Client: A tryptophan in a loop of the target, just after a phenylalanine, stands out at this site. The target is the e9imm peptide from Streptomyces, possibly just one domain of it.

Its sequence is: MMTRGTAVAMVQKIMDGGCADDAEADGLLEALDRGLACPSGYICDLIFWPEGREPTAAEVVEQALTYKHLALRGSGRPVSG

The starting antibody Fv is: VH: EVQLVESGGGLVQPGGSLRLSCAASGFTVSDAYMHWVRQAPGKGLEWVGLITPKYRKRIYDPKFQDRATISADNSKNTAYLQMNSLRAEDTAVYYCARLENGYLGYWGQGTLVTVSS VL: DIQMTQSPSSLSASVGDRVTITCRASRDVAKRLNWYQQKPGKAPKVLIYYADRLVEGVPSRFSGSGSGTDYTLTISSLQPEDFATYYCLQSSHGTATFGQGTKVEIK

Predicted structure:
Amino acid sequence: MMTRGTAVAMVQKIMDGGCADDAEADGLLEALDRGLACPSGYICDLIFWPEGREPTAAEVVEQALTYKHLALRGSGRPVSG
Amino acid sequence: EVQLVESGGGLVQPGGSLRLSCAASGFTVSDAYMHWVRQAPGKGLEWVGLITPKYRKRIYDPKFQDRATISADNSKNTAYLQMNSLRAEDTAVYYCARLENGYLGYWGQGTLVTVSS
Amino acid sequence: DIQMTQSPSSLSASVGDRVTITCRASRDVAKRLNWYQQKPGKAPKVLIYYADRLVEGVPSRFSGSGSGTDYTLTISSLQPEDFATYYCLQSSHGTATFGQGTKVEIK
């Protein structure tokens, strides 16, 4: 299971431009989607098309965990709040 | 009073490069997701890419990935689009835009680039 | 890469008509779908975001609906100022793709 700390570090690396190339960034984004039980592309959307101000890496992970909790309840979609 | 003003358009030969400016006022470029969109004469809109505010990460439509660079200069409050290896199909009005609430809410007036053989 | 198919490519309608424009995505875009209006010689203007949310200041005759791959823009009673080209834009998966546009002509 992906830990919160590992997820935050991965998001931070993507946001910082710390990946060697787009393939590494895409690989990390896919791993984040899987590890946080989010739909394909979900984490990428939180980082690059936010509905508010630019999030921190921790805020991206917290938003993803909100989706995960709602998905485990069977709703399929996070309720913002 | 957010405003975006594109400049740097004009006539370019095939194989050449363009470097467009998007001067921002009413907000700080380093706080915004800045986008570039183009439109060939009589054609539809085409998204080119974006740059993120703090970390300056760039994402491009794959068709531009190899020859486009989006950047920003905070001291001039200006975003830029550089494109190389220009061809006739790159003739377009180029717009910059600012992301707001998940949509492109503020747009410049556009600058025309003509690539003529 | 996500393909967006917008239909119709053009239409003619009278003032007061109900107009419907559709966009179909090649894959689920999870309501990350915006609608833009563009008049000749002008930059686009956003009308609808997140598929069905009206942007502040946009007339209430504009509405959006849809989910998954199929999305619709509706103008409930066409006005003379609505003569324009309309574009959908998907922004799912980090990149964005416009539909090819729908030109609305007033008879």

How does the antibody meet that tryptophan?

Consultant: Both chains surround it. Every structure and binding outcome here comes from computation, not experiment. Numbering runs sequentially along each chain, and residues not marked heavy or light are the target's. The tryptophan is Trp49, flanked by Phe48 and Pro50, with acidic Asp45, Glu51 and Glu54 nearby. Each mutant is compared with the baseline, the best design so far.

Client: What does light Ala30Leu do? That CDR-L1 alanine has no regular contact with the target.

Consultant: It outperforms the starting design in silico and becomes the baseline. The leucine reaches Pro39, so the longer side chain probably adds some nonpolar contact at the edge of the site.

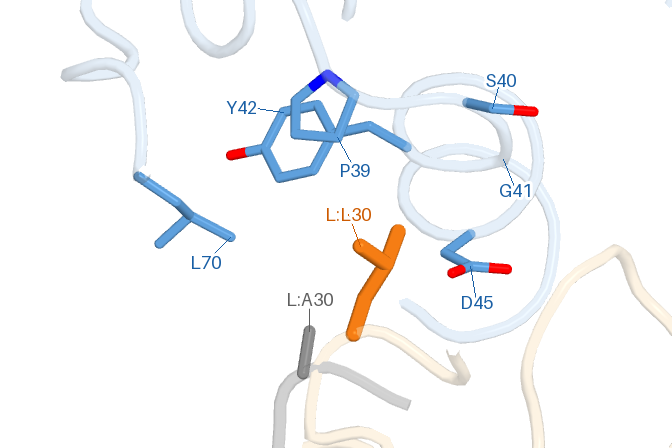
Light Ala30Leu near target Pro39 and Tyr42, with the old side chain gray, the new one orange and target residues blue. The close-ups each come from a single predicted structure, whose polar contacts are dashed; the description keeps to bonds found in a majority of the models.

Client: And light Arg32Lys? The arginine lies against Asp45 and forms a salt bridge with it.

Consultant: Predicted binding is about the same, so the arginine stays. Lysine keeps that bridge and adds another to Glu51, while light His93 loses its backbone hydrogen bond to Asp45. Either positive side chain seems to suit this acidic patch.

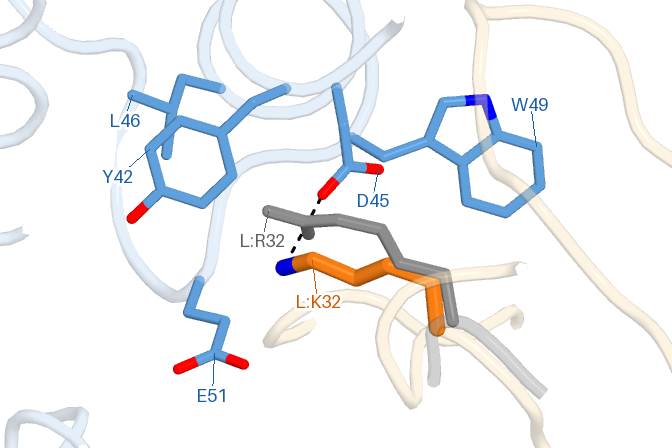
Light Arg32Lys with target Asp45, Trp49 and Glu51.

Client: How about heavy Leu50Ile/light Ser91Gln? Both original residues touch Trp49.

Consultant: That brings a large predicted loss and is dropped. The glutamine still meets Trp49, but the isoleucine only grazes Phe48. Heavy Trp47 loses Trp49, and heavy Tyr55 loses Met15 and Asp16. Earlier branching or extra bulk may distort the tryptophan's pocket, though neither swap can be blamed individually.

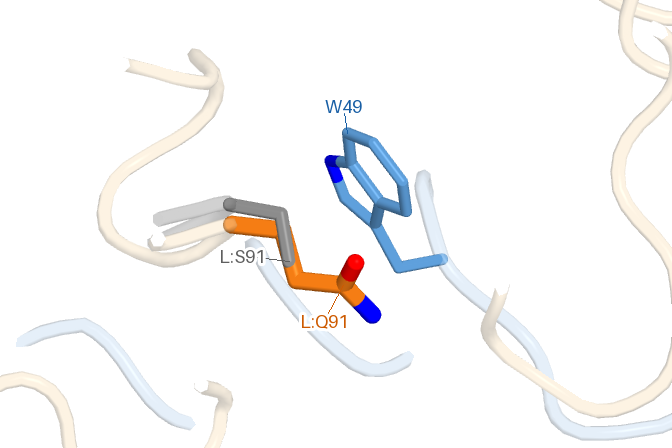
Light Ser91Gln beside target Trp49.

Client: What about heavy Thr28Ser/light Lys31Asn? Neither position, in CDR-H1 or CDR-L1, consistently touches the target.

Consultant: This mutant is a better predicted binder, and both swaps enter the baseline. Neither new residue makes a lasting contact in this model, so the contacts don't explain the gain or show which swap matters.

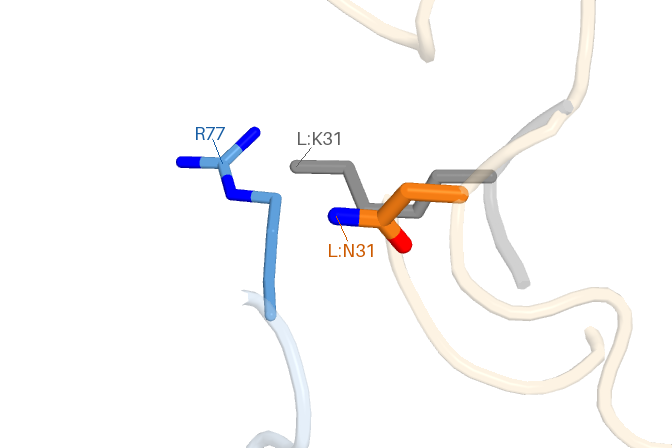
Light Lys31Asn near target Arg77.

Client: Heavy Thr52 in CDR-H2 rests on Phe48. What happens with heavy Thr52Val?

Consultant: There is a large predicted gain, and the valine is carried forward. It still rests on Phe48, with a methyl replacing the hydroxyl, which plausibly suits an aromatic ring better. Heavy Tyr55 now reaches Ile47 and Phe48, and heavy Lys54 forms a salt bridge with Glu54. Meanwhile heavy Tyr33 and heavy Pro53 leave Glu54, and light Leu30 leaves Pro39.

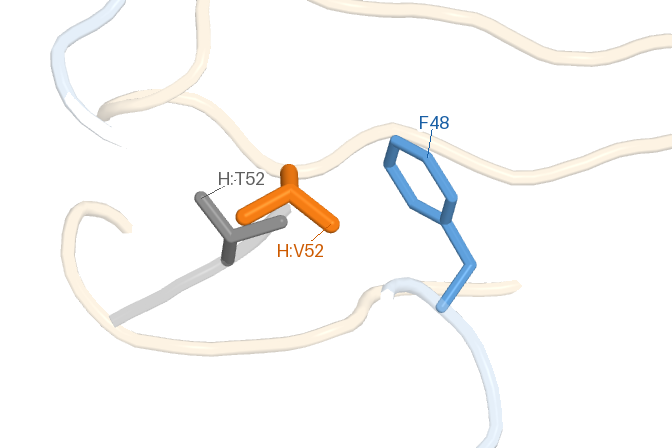
Heavy Thr52Val beside target Phe48.

Client: And light His93Tyr? This CDR-L3 histidine hydrogen-bonds to Asp45 through its backbone.

Consultant: It ties with the baseline in silico and isn't kept. The backbone bond survives, as it needs no particular side chain. Tyrosine adds contact with Pro39, perhaps offset by heavy Leu104 losing Trp49 and light Arg53 losing its salt bridge to Glu51.

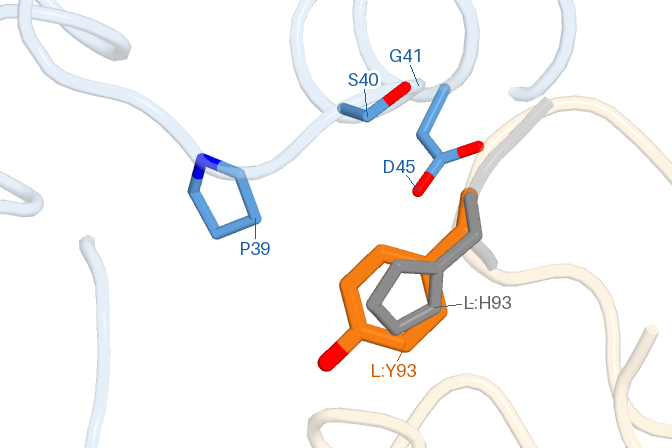
Light His93Tyr with target Pro39, Ser40, Gly41 and Asp45.

Client: Take light Tyr50Leu/Ser92Asp. The tyrosine leans on Glu51, and the serine just brushes Asp45.

Consultant: There is no clear predicted gain or loss, so the baseline stands. Leucine keeps the Glu51 contact, while the aspartate puts a negative charge near Asp45. Heavy Asn101 picks up Gly52 and light His93 picks up Ser40 and Gly41, but heavy Leu104 loses Trp49 and light Arg53 loses Glu51. These shifts may cancel out.

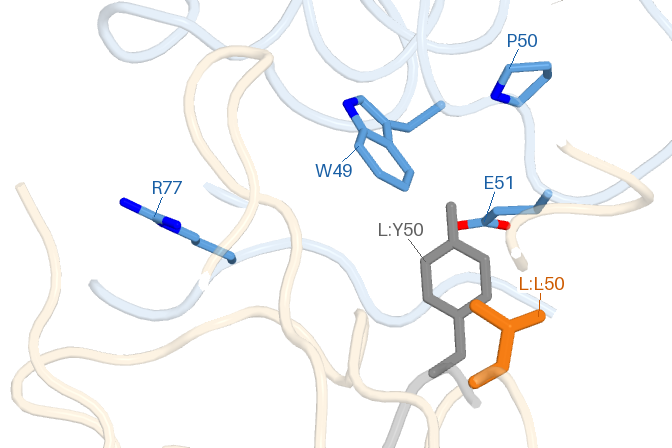
Light Tyr50Leu with target Trp49, Pro50, Glu51 and Arg77.

Client: What of heavy Tyr55Ile/light Gly94Lys? The tyrosine covers Met15, Ile47 and Phe48 and hydrogen-bonds to Glu54. The glycine's backbone bonds to Asp45.

Consultant: The mutant underperforms badly in silico and is set aside. Isoleucine touches Ile14, Met15 and Phe48 but gives up Ile47 and the hydrogen bond. Lysine keeps the backbone bond and meets Cys44. Heavy Leu50 also loses Phe48, heavy Arg56 loses Gly17, and light Leu89 loses Trp49. Removing the tyrosine's ring and hydroxyl, crowding the glycine's position, or both could be responsible.

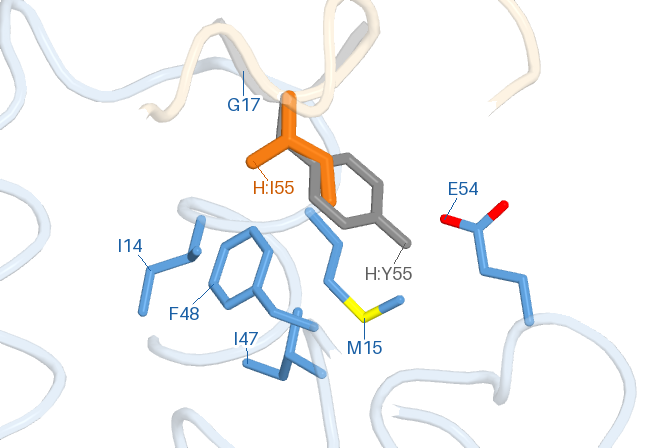
Heavy Tyr55Ile with target Ile14, Met15, Ile47, Phe48 and Glu54.

Client: Light Arg53 in CDR-L2 forms a salt bridge with Glu51 but also sits near positive Arg77. How does light Arg53Lys fare?

Consultant: It is neither a better nor a poorer predicted binder, and the arginine remains. Lysine makes no persistent contact. Losing an attraction and a repulsion together may leave little net change.

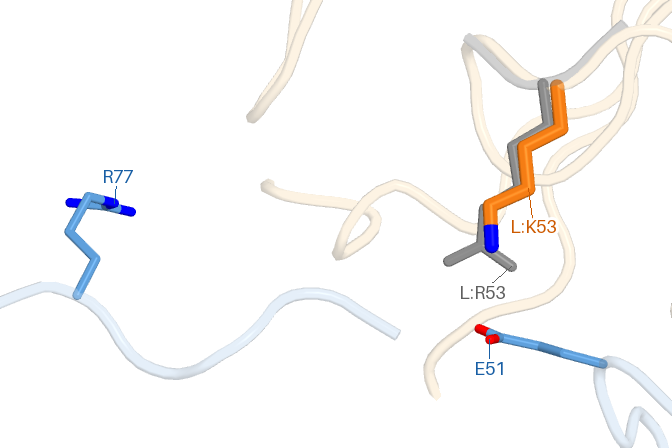
Light Arg53Lys with target Glu51 and Arg77.

Client: And heavy Arg56Ile/light Arg32Glu? The heavy arginine touches Gly17 and hydrogen-bonds to its backbone. The light one now lies against Asp45 and bonds to the Trp49 backbone.

Consultant: This is a far poorer predicted binder, and it is discarded. The model finds no reliable placement for it, so new contacts can't be read. Glutamate near Asp45 and Glu51 would probably be repelled, which fits lysine being tolerated there. But isoleucine cannot make the side-chain bond to Gly17 either, so the cause stays open.

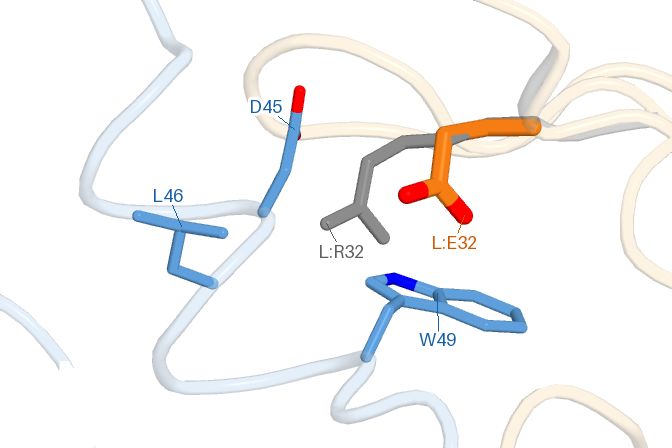
Light Arg32Glu, laid onto the earlier design's pose, with target Asp45, Leu46 and Trp49.

Client: Heavy Gly102 in CDR-H3 shares a backbone-to-backbone hydrogen bond with Pro50. What does heavy Gly102Val do?

Consultant: The prediction hardly moves, so glycine stays. Valine preserves the bond and touches Glu51, and heavy Asn101 bonds to the Gly52 backbone. However, light Tyr50 loses Glu51 and heavy Leu104 loses Trp49, which looks like an even trade.

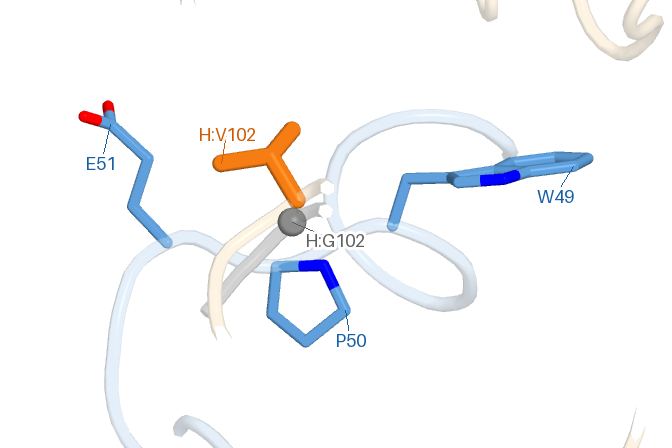
Heavy Gly102Val with target Trp49, Pro50 and Glu51.

Client: What about heavy Leu99Ala? That CDR-H3 leucine sits against Trp49 and Pro50.

Consultant: It performs on a par with the baseline in silico and isn't adopted. Alanine reaches neither residue, and light Leu89 also loses Trp49. The contacts don't explain why this costs so little.

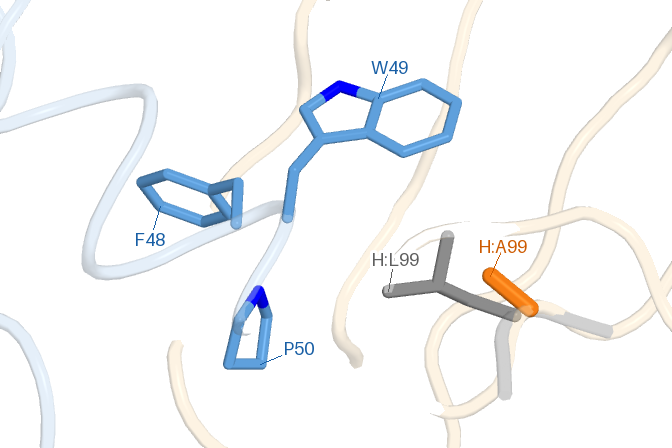
Heavy Leu99Ala with target Phe48, Trp49 and Pro50.

Client: And light Ala51Val, where the CDR-L2 alanine stands clear of the target?

Consultant: Predicted binding is essentially unchanged, and alanine is retained. Valine stays clear too, so its extra bulk apparently finds nothing to grip.

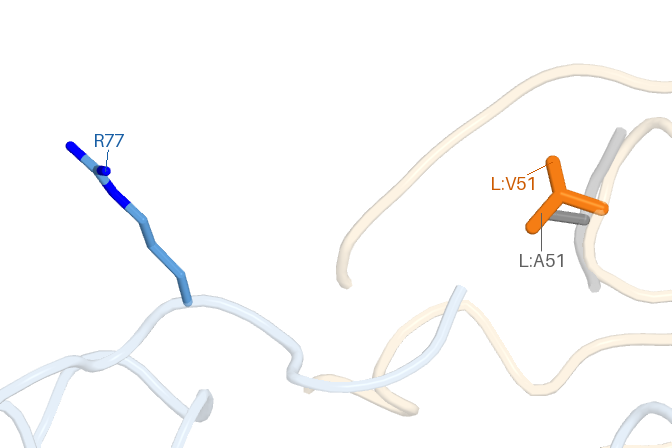
Light Ala51Val with target Arg77.

Client: How does light Tyr50Phe compare, given the tyrosine's contact with Glu51?

Consultant: It comes out level in silico, leaving the baseline as it is. Phenylalanine only skims Glu51. Together with the earlier leucine, this suggests that the hydroxyl contributes little.

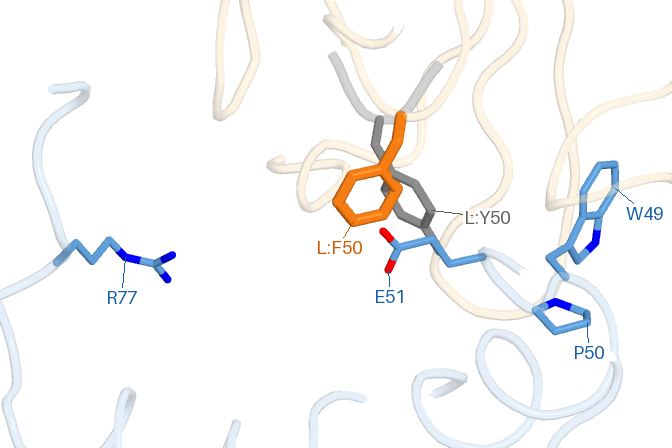
Light Tyr50Phe with target Trp49, Pro50, Glu51 and Arg77.

Client: Light Thr95 in CDR-L3 has only a glancing contact with Asp45. What about light Thr95Leu?

Consultant: No real predicted gain or loss follows, so threonine stays. Leucine doesn't engage the target, and the original contact was probably too faint to matter.

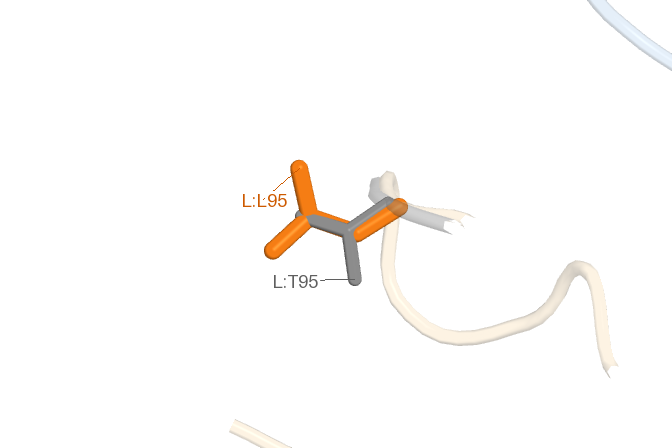
Light Thr95Leu, with no target residue close enough to be drawn.

Client: And light Ala96Gly? The alanine touches Trp49.

Consultant: It is a comparable predicted binder and isn't taken up. Glycine scarcely reaches Trp49, and heavy Leu104 and light Leu89 lose it. In possible compensation, heavy Leu50 shifts from Phe48 to Trp49, light Gly94 bonds to Trp49 through its backbone, and light Arg32 regains its Asp45 salt bridge.

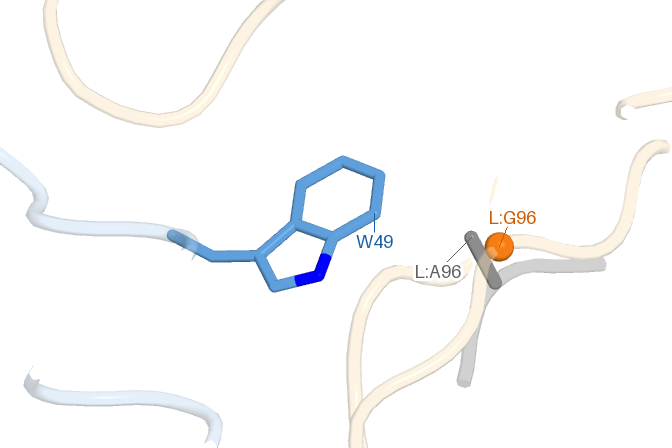
Light Ala96Gly beside target Trp49.

Client: Which design comes out best overall?

Consultant: The one carrying heavy Thr28Ser/Thr52Val and light Ala30Leu/Lys31Asn. It is a far better predicted binder than the start, with a confidently modelled interface in which light Leu30 now touches Tyr42 and light Asn31 touches Arg77.

Its sequence is: VH: EVQLVESGGGLVQPGGSLRLSCAASGFSVSDAYMHWVRQAPGKGLEWVGLIVPKYRKRIYDPKFQDRATISADNSKNTAYLQMNSLRAEDTAVYYCARLENGYLGYWGQGTLVTVSS VL: DIQMTQSPSSLSASVGDRVTITCRASRDVLNRLNWYQQKPGKAPKVLIYYADRLVEGVPSRFSGSGSGTDYTLTISSLQPEDFATYYCLQSSHGTATFGQGTKVEIK

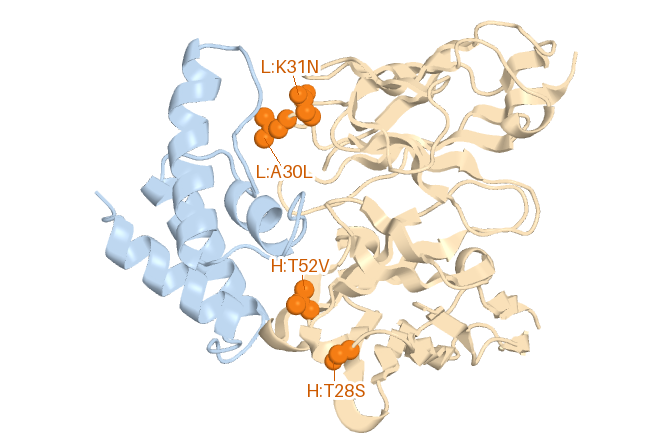
The final complex, with the target pale blue, the binder pale orange and side chains that differ from the start as orange spheres.

Client: So what does this target want from a binder?

Consultant: The predictions favor a nonpolar cover for Phe48, with valine at heavy 52 the clearest lesson, supported by heavy Tyr33, Leu50, Tyr55 and Ile59. Trp49 sits among heavy His35, Leu99 and Leu104 and light Leu89, Ser91 and Ala96, though trimming heavy 99 or light 96 is tolerated. At the edge, leucine is preferred to alanine at light 30.

Positive side chains match the target's acids in the models: arginine or lysine at light 32 by Asp45, heavy Lys54 by Glu54, and heavy Lys57 and Arg58 by Asp22. Light 93 and 94 and heavy 102 supply backbone hydrogen bonds that survive side-chain changes.

The predictions argue against reshaping heavy Leu50 with light Ser91, replacing heavy Tyr55 while enlarging light Gly94, and removing heavy Arg56 while making light 32 acidic. Those warnings apply to the pairs, since none of those swaps appears alone.